User: A helical tyrosine sits at the heart of this site on the Trichinella replication protein A 14 kDa subunit. How does a 63-residue minibinder engage it?

Target: MADESWDNEPKVRITPTMLKSGRYNGKIVTLLGLIDSSDFANQSAILDIGERTKVNVKFKCEAIEVENCYAQLVCRVVNPKEVQCVYHTVFPPDMTAKMDVDSYLRAVNMYFIILSEPYFLEQHEEGQ

Starting binder: MSDLFRAVAEFAARINGELGEPPSEEEIREALQALLKYIPLITDGDPEEAERITRKVRRFLER

Advisor: That is target Tyr111. Binder Leu35, Ile39, Ile42 and Ile53 surround it, and Glu49 hydrogen-bonds to it. The binder's second helix supplies much of the interface, while its first rests against target Ile113. All structures and binding outcomes here come from computation, with no experiment behind them. Each candidate is compared with the template, the best design so far.

User: What does S24T/P40D do?

Advisor: It is expected to leave affinity about the same. Binder position 24 lies in a loop and position 40 in the second helix, and neither holds a steady contact with the target before or after mutation. The template stays.

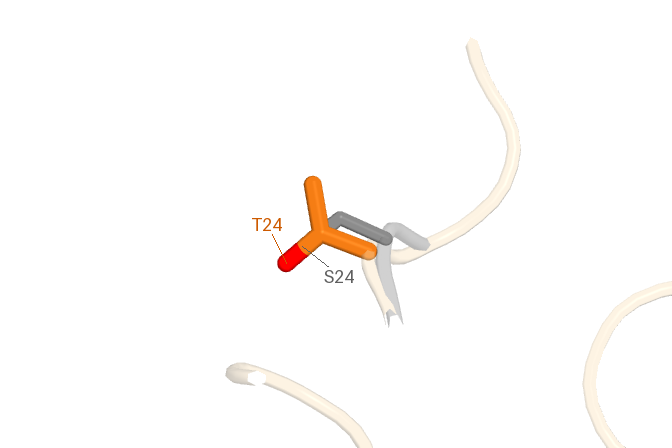
S24T, with the old side chain gray and the new one orange; target residues, blue in close-ups, are too distant to appear here. The close-ups each come from a single predicted structure, whose polar contacts are dashed; the text follows the consensus of the predictions, so the two can differ.

User: And I28V/D44W?

Advisor: This pair is expected to reduce affinity and is dropped. Binder loop residue Asp44 forms a salt bridge with target Arg13. Tryptophan instead lies against target Thr30, Gln72, Val74 and Tyr87, which may not repay the lost charge pairing. Binder position 28 grazes target Met110 either way, and binder Ala12 loses target Ile113. Neither mutation can be blamed alone.

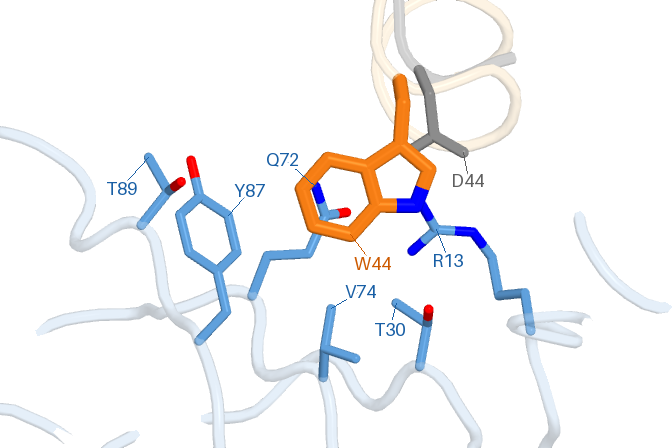
D44W with target Arg13, Thr30, Gln72, Val74 and Tyr87.

User: What about V57I, in the third helix?

Advisor: It is expected to reduce affinity, so valine stays. Both side chains only brush target Ile114. Binder Ala12 again loses target Ile113, but the local contacts offer no clear explanation.

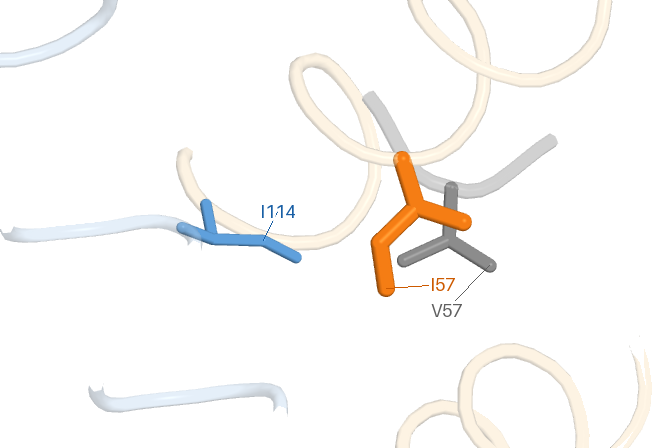
V57I beside target Ile114.

User: How does P22K fare?

Advisor: No real change in affinity is expected. This binder loop position has no lasting target contact as proline or lysine. Binder Leu4 picks up target Phe120, but the candidate is not adopted.

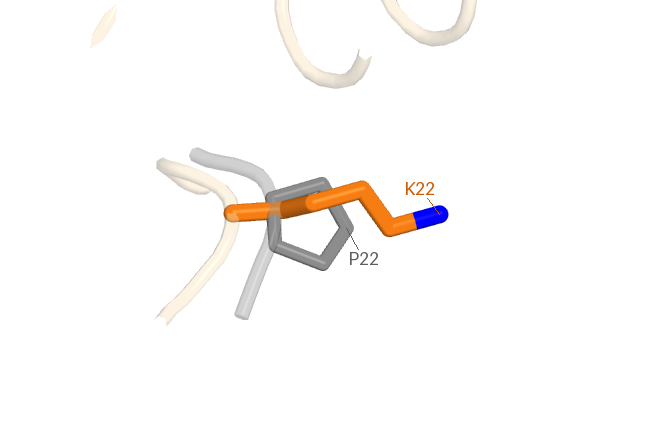
P22K, with no target residue near enough to draw.

User: What happens with I42V?

Advisor: I42V is expected to enhance affinity and becomes the template. In the binder's second helix, Ile42 touches target Arg13, Ala107, Val108 and Tyr111. Valine, one carbon smaller, keeps Ala107 and Tyr111, and may fit more comfortably while remaining branched and hydrophobic. Binder Lys56 also gains a hydrogen bond to the backbone of target Phe120, which could contribute.

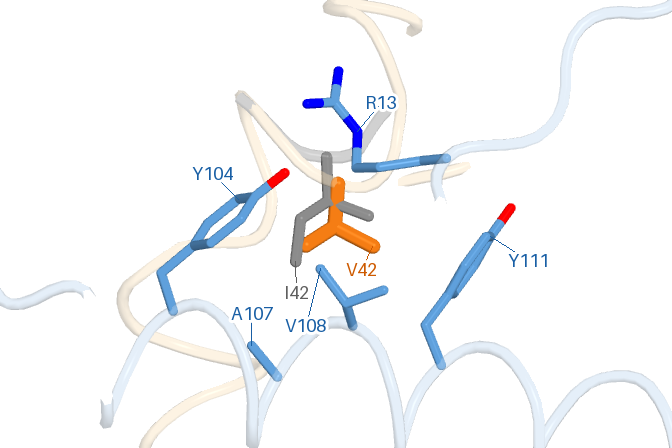
I42V among target Arg13, Tyr104, Ala107, Val108 and Tyr111.

User: And I28W/V42A?

Advisor: These mutations are expected to reduce affinity sharply, and neither is kept. In the template, binder Val42 sits against target Ala107 and Tyr111, while binder Ile28 skims target Met110. The candidate cannot be placed reliably, so its contacts are unknown. Alanine may leave a gap, tryptophan may crowd its neighbours, or both.

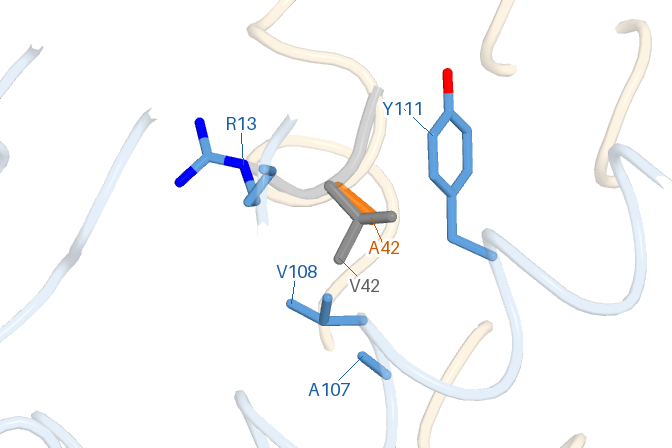
V42A with target Arg13, Ala107, Val108 and Tyr111.

User: What comes of Y38L/T43F?

Advisor: The pair is expected to reduce affinity greatly, leaving the template unchanged. Binder Tyr38 normally lies against target Met99, Ser103 and Tyr104 and hydrogen-bonds to the Asp100 backbone, while binder Thr43 touches target Tyr111. No dependable binding arrangement emerges for the candidate. Leucine lacks the ring and hydroxyl, and phenylalanine adds bulk, so either could be responsible.

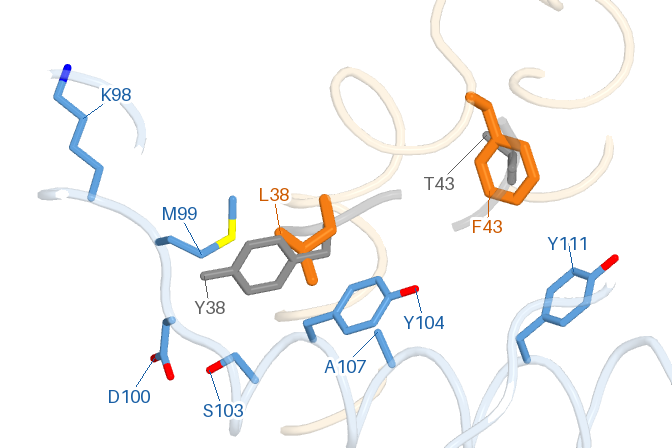
Y38L/T43F with target Met99, Asp100, Ser103, Tyr104 and Tyr111.

User: How about V42F/I53W?

Advisor: It is expected to reduce affinity by a wide margin and is discarded. Binder Phe42 adds target Arg13, Tyr104 and Val108 to valine's contacts, and binder Trp53 adds target Leu115 to Tyr111 and Ile114. Binder Phe60 also gains Ile114. However, the first helix loses contacts with target Ser116, Tyr119 and Phe120. The larger rings may together wedge that helix away.

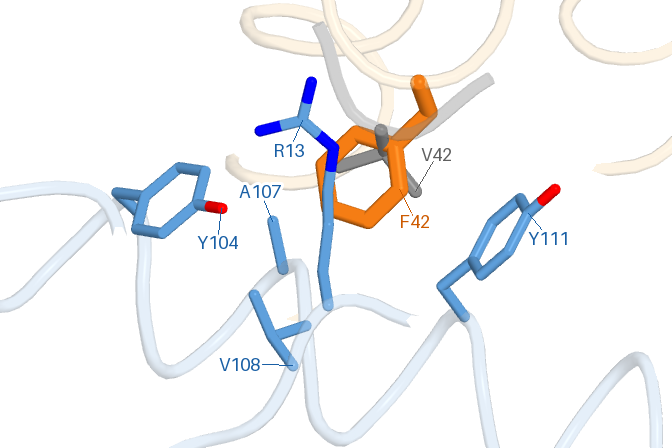
V42F among target Arg13, Tyr104, Ala107, Val108 and Tyr111.

User: What does K56H do?

Advisor: K56H is expected to reduce affinity, so lysine remains. From the binder's third helix, Lys56 leans on target Phe120 and hydrogen-bonds to its backbone. Histidine hardly reaches that residue, suggesting it is too short or rigid here. Elsewhere, binder Val8 gains target Met110, but binder Leu4 and Ile53 lose target Tyr119 and Ile114, respectively.

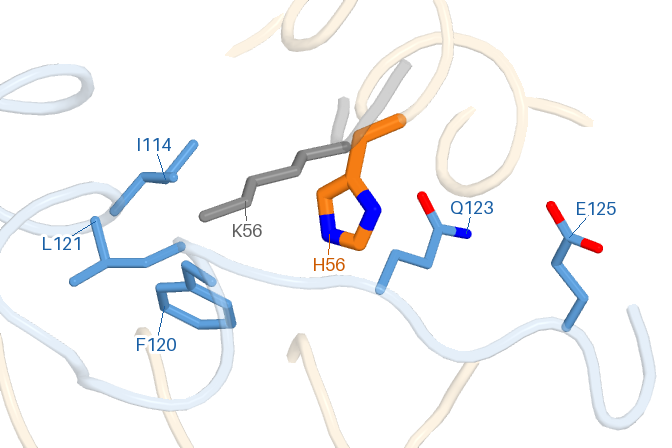
K56H near target Ile114, Phe120 and Leu121.

User: And L35W/Y38W?

Advisor: This candidate is expected to reduce affinity severely and is set aside. Binder Leu35 nestles among target Ala107, Met110 and Tyr111, with binder Tyr38 a helical turn away against target Tyr104. The mutant's placement is too uncertain to interpret, though tryptophan plausibly overfills one or both spaces.

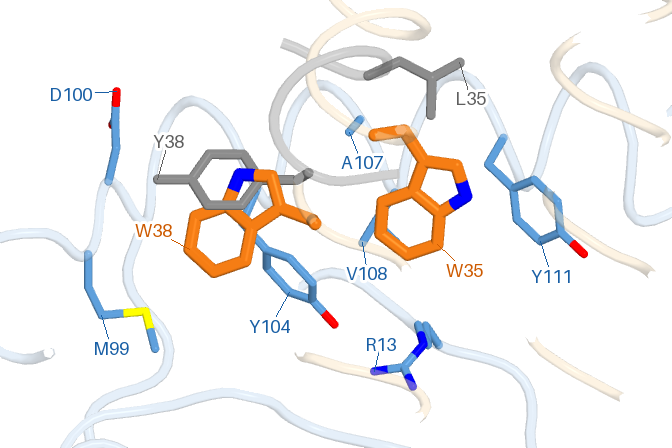
L35W/Y38W with target Met99, Asp100, Tyr104, Ala107 and Tyr111.

User: What about L4R/A31S?

Advisor: Together they are expected to enhance affinity, and both join the template. Binder position 4, in the first helix, still meets target Tyr119, and position 31, in the second, still meets target Met110. Tyr119 gains binder Phe60 and loses binder Ala7. Arginine can pair favorably with an aromatic ring, which may help, but neither mutation is tested alone.

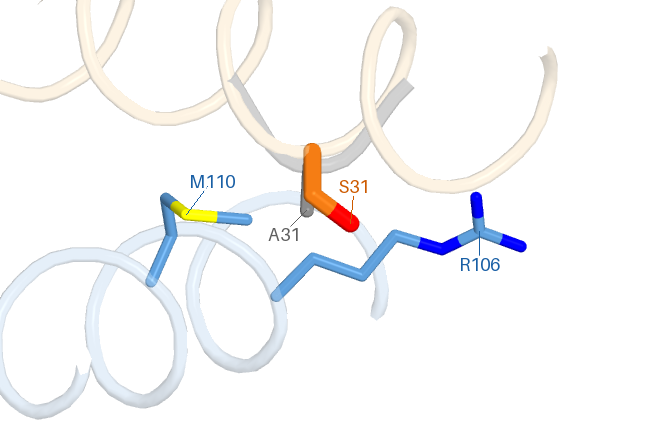
A31S beside target Arg106 and Met110.

User: How does R4F compare?

Advisor: It is expected to reduce affinity, so Arg4 stays. Phenylalanine gives up target Tyr119 and only grazes Leu121 and His124. The binder's first helix gains contacts with target Phe120 and His124, but its third loses contacts with Ile114, Tyr119 and Phe120. Arginine may support a better arrangement of this target segment.

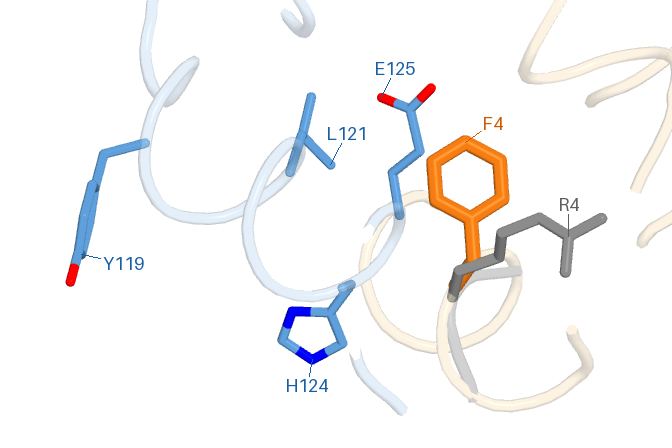
R4F with target Tyr119, Leu121, His124 and Glu125.

User: And R63Y?

Advisor: Predicted affinity holds roughly level, and the template stands. Arg63, at the binder's C-terminus, only brushes target Tyr119 and Gln123, and tyrosine finds no steady partner, so there seems little to lose.

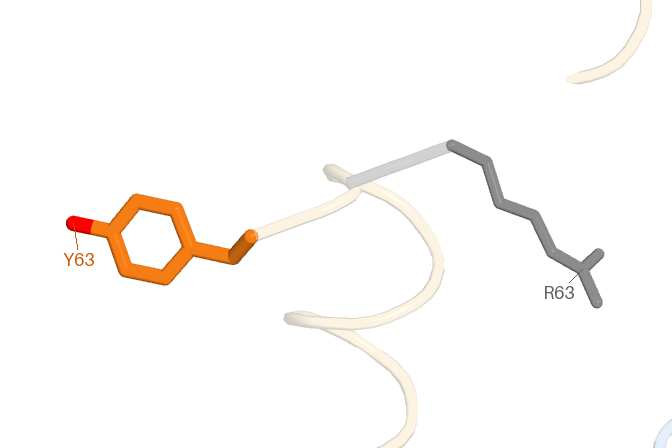
R63Y, with the old binder overlaid on the new pose and no target residue close enough to draw.

User: What happens with A34Y?

Advisor: Affinity is expected to stay similar, so the mutation is not carried forward. In the binder's second helix, Ala34 touches target Ser103 and Ala107, whereas tyrosine touches Ser103 and Arg106. Target Arg106 gains hydrogen bonds to binder Ser31 and the Glu27 backbone, and binder Ile15 reaches target Phe112. These additions bring no evident net benefit.

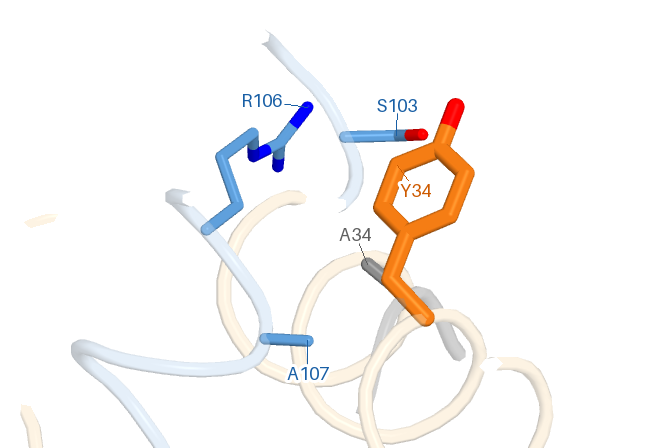
A34Y beside target Ser103, Arg106 and Ala107.

User: What does F11T/L19G do?

Advisor: It is expected to enhance affinity and becomes the template. Binder Phe11, in the first helix, rests on target Ile113, Ser116, Glu117 and Pro118. Threonine keeps all but Pro118 and adds a hydrogen bond to Glu117, so a small hydroxyl-bearing residue may suit this partly polar patch. Binder loop position 19 has no stable target contact either way, but glycine could alter the loop's shape, so the credit belongs to the pair.

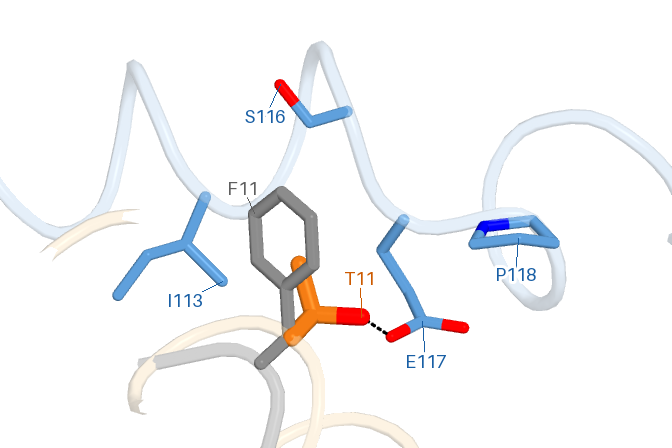
F11T with target Ile113, Ser116, Glu117 and Pro118.

User: How about D44Y/K56Q?

Advisor: These mutations are expected to reduce affinity and are dropped. Binder Tyr44 touches target Lys11, Arg13 and Thr30, hydrogen-bonding to Thr30 and the Lys11 backbone, but forfeits aspartate's salt bridge. Binder position 56 lies on target Phe120 as lysine or glutamine, and binder Tyr38 gains target Ala107. The missing charge is a plausible cause, though K56Q may contribute.

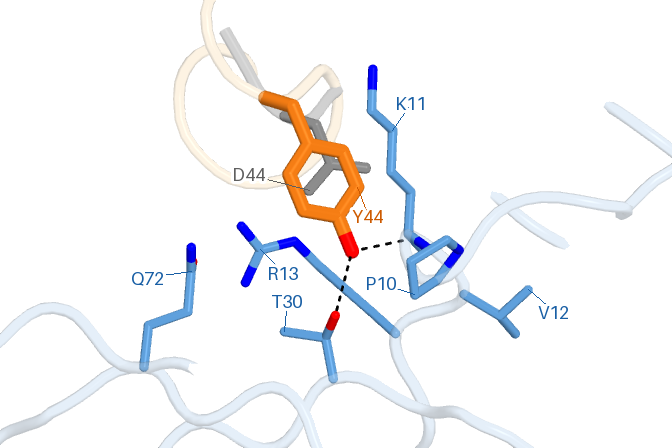
D44Y near target Lys11, Arg13 and Thr30.

User: And E30D/K56F?

Advisor: Little change in affinity is expected, and the template is retained. Binder Glu30 skims target Arg106, while aspartate makes no lasting contact. Binder Phe56 keeps target Phe120 and adds Ile114, perhaps offsetting the packing lost between binder Thr11 and target Glu117 and between binder Phe60 and target Phe120.

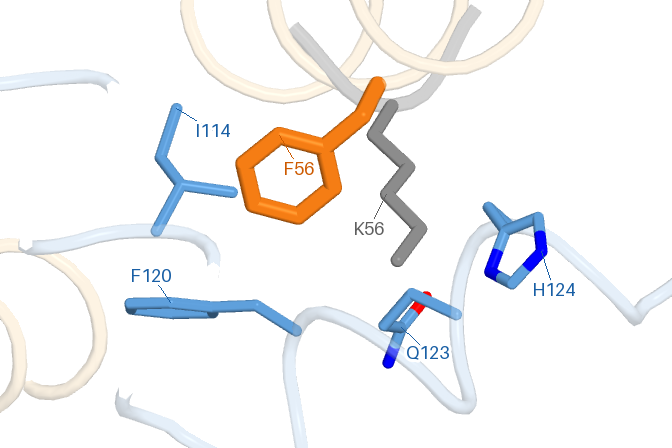
K56F with target Ile114, Phe120, Gln123 and His124.

User: Which design comes out best overall?

Advisor: The one carrying L4R/F11T/L19G/A31S/I42V, a combination expected to enhance affinity greatly over the start, with a confidently predicted interface.

Its sequence: MSDRFRAVAETAARINGEGGEPPSEEEIRESLQALLKYIPLVTDGDPEEAERITRKVRRFLER

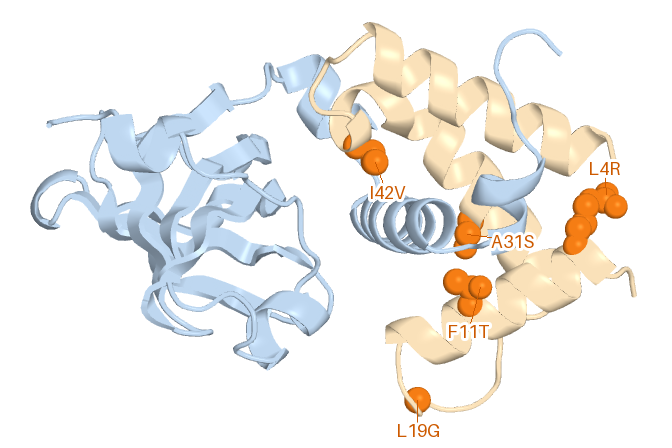
The whole final complex, with the target pale blue, the binder pale orange and side chains that differ from the start as orange spheres.

User: What does this target want from a binder?

Advisor: The predictions favor a closely fitted hydrophobic centre. Binder Leu35, Val42 and Ile53 surround target Tyr111, with valine preferred over isoleucine at 42. Binder Tyr38 offers a ring to target Tyr104 and a hydrogen bond to the Asp100 backbone, and Asp44 supplies a negative charge for target Arg13. Binder Ala12, Ile15, Leu32 and Leu41 add nonpolar packing and Glu49 a hydrogen bond, though alternatives there are untested.

Toward the edges, the favored design places binder Arg4 on target Tyr119, Thr11 by target Glu117 and a small Ser31 on target Met110, each introduced as part of a pair. Binder position 56 appears to need a side chain that reaches target Phe120, as lysine and phenylalanine do.

The predictions argue against histidine at 56 and phenylalanine at 4 and, on evidence from paired mutations, against replacing Tyr38, trading Asp44 for an aromatic residue or crowding the centre with large rings.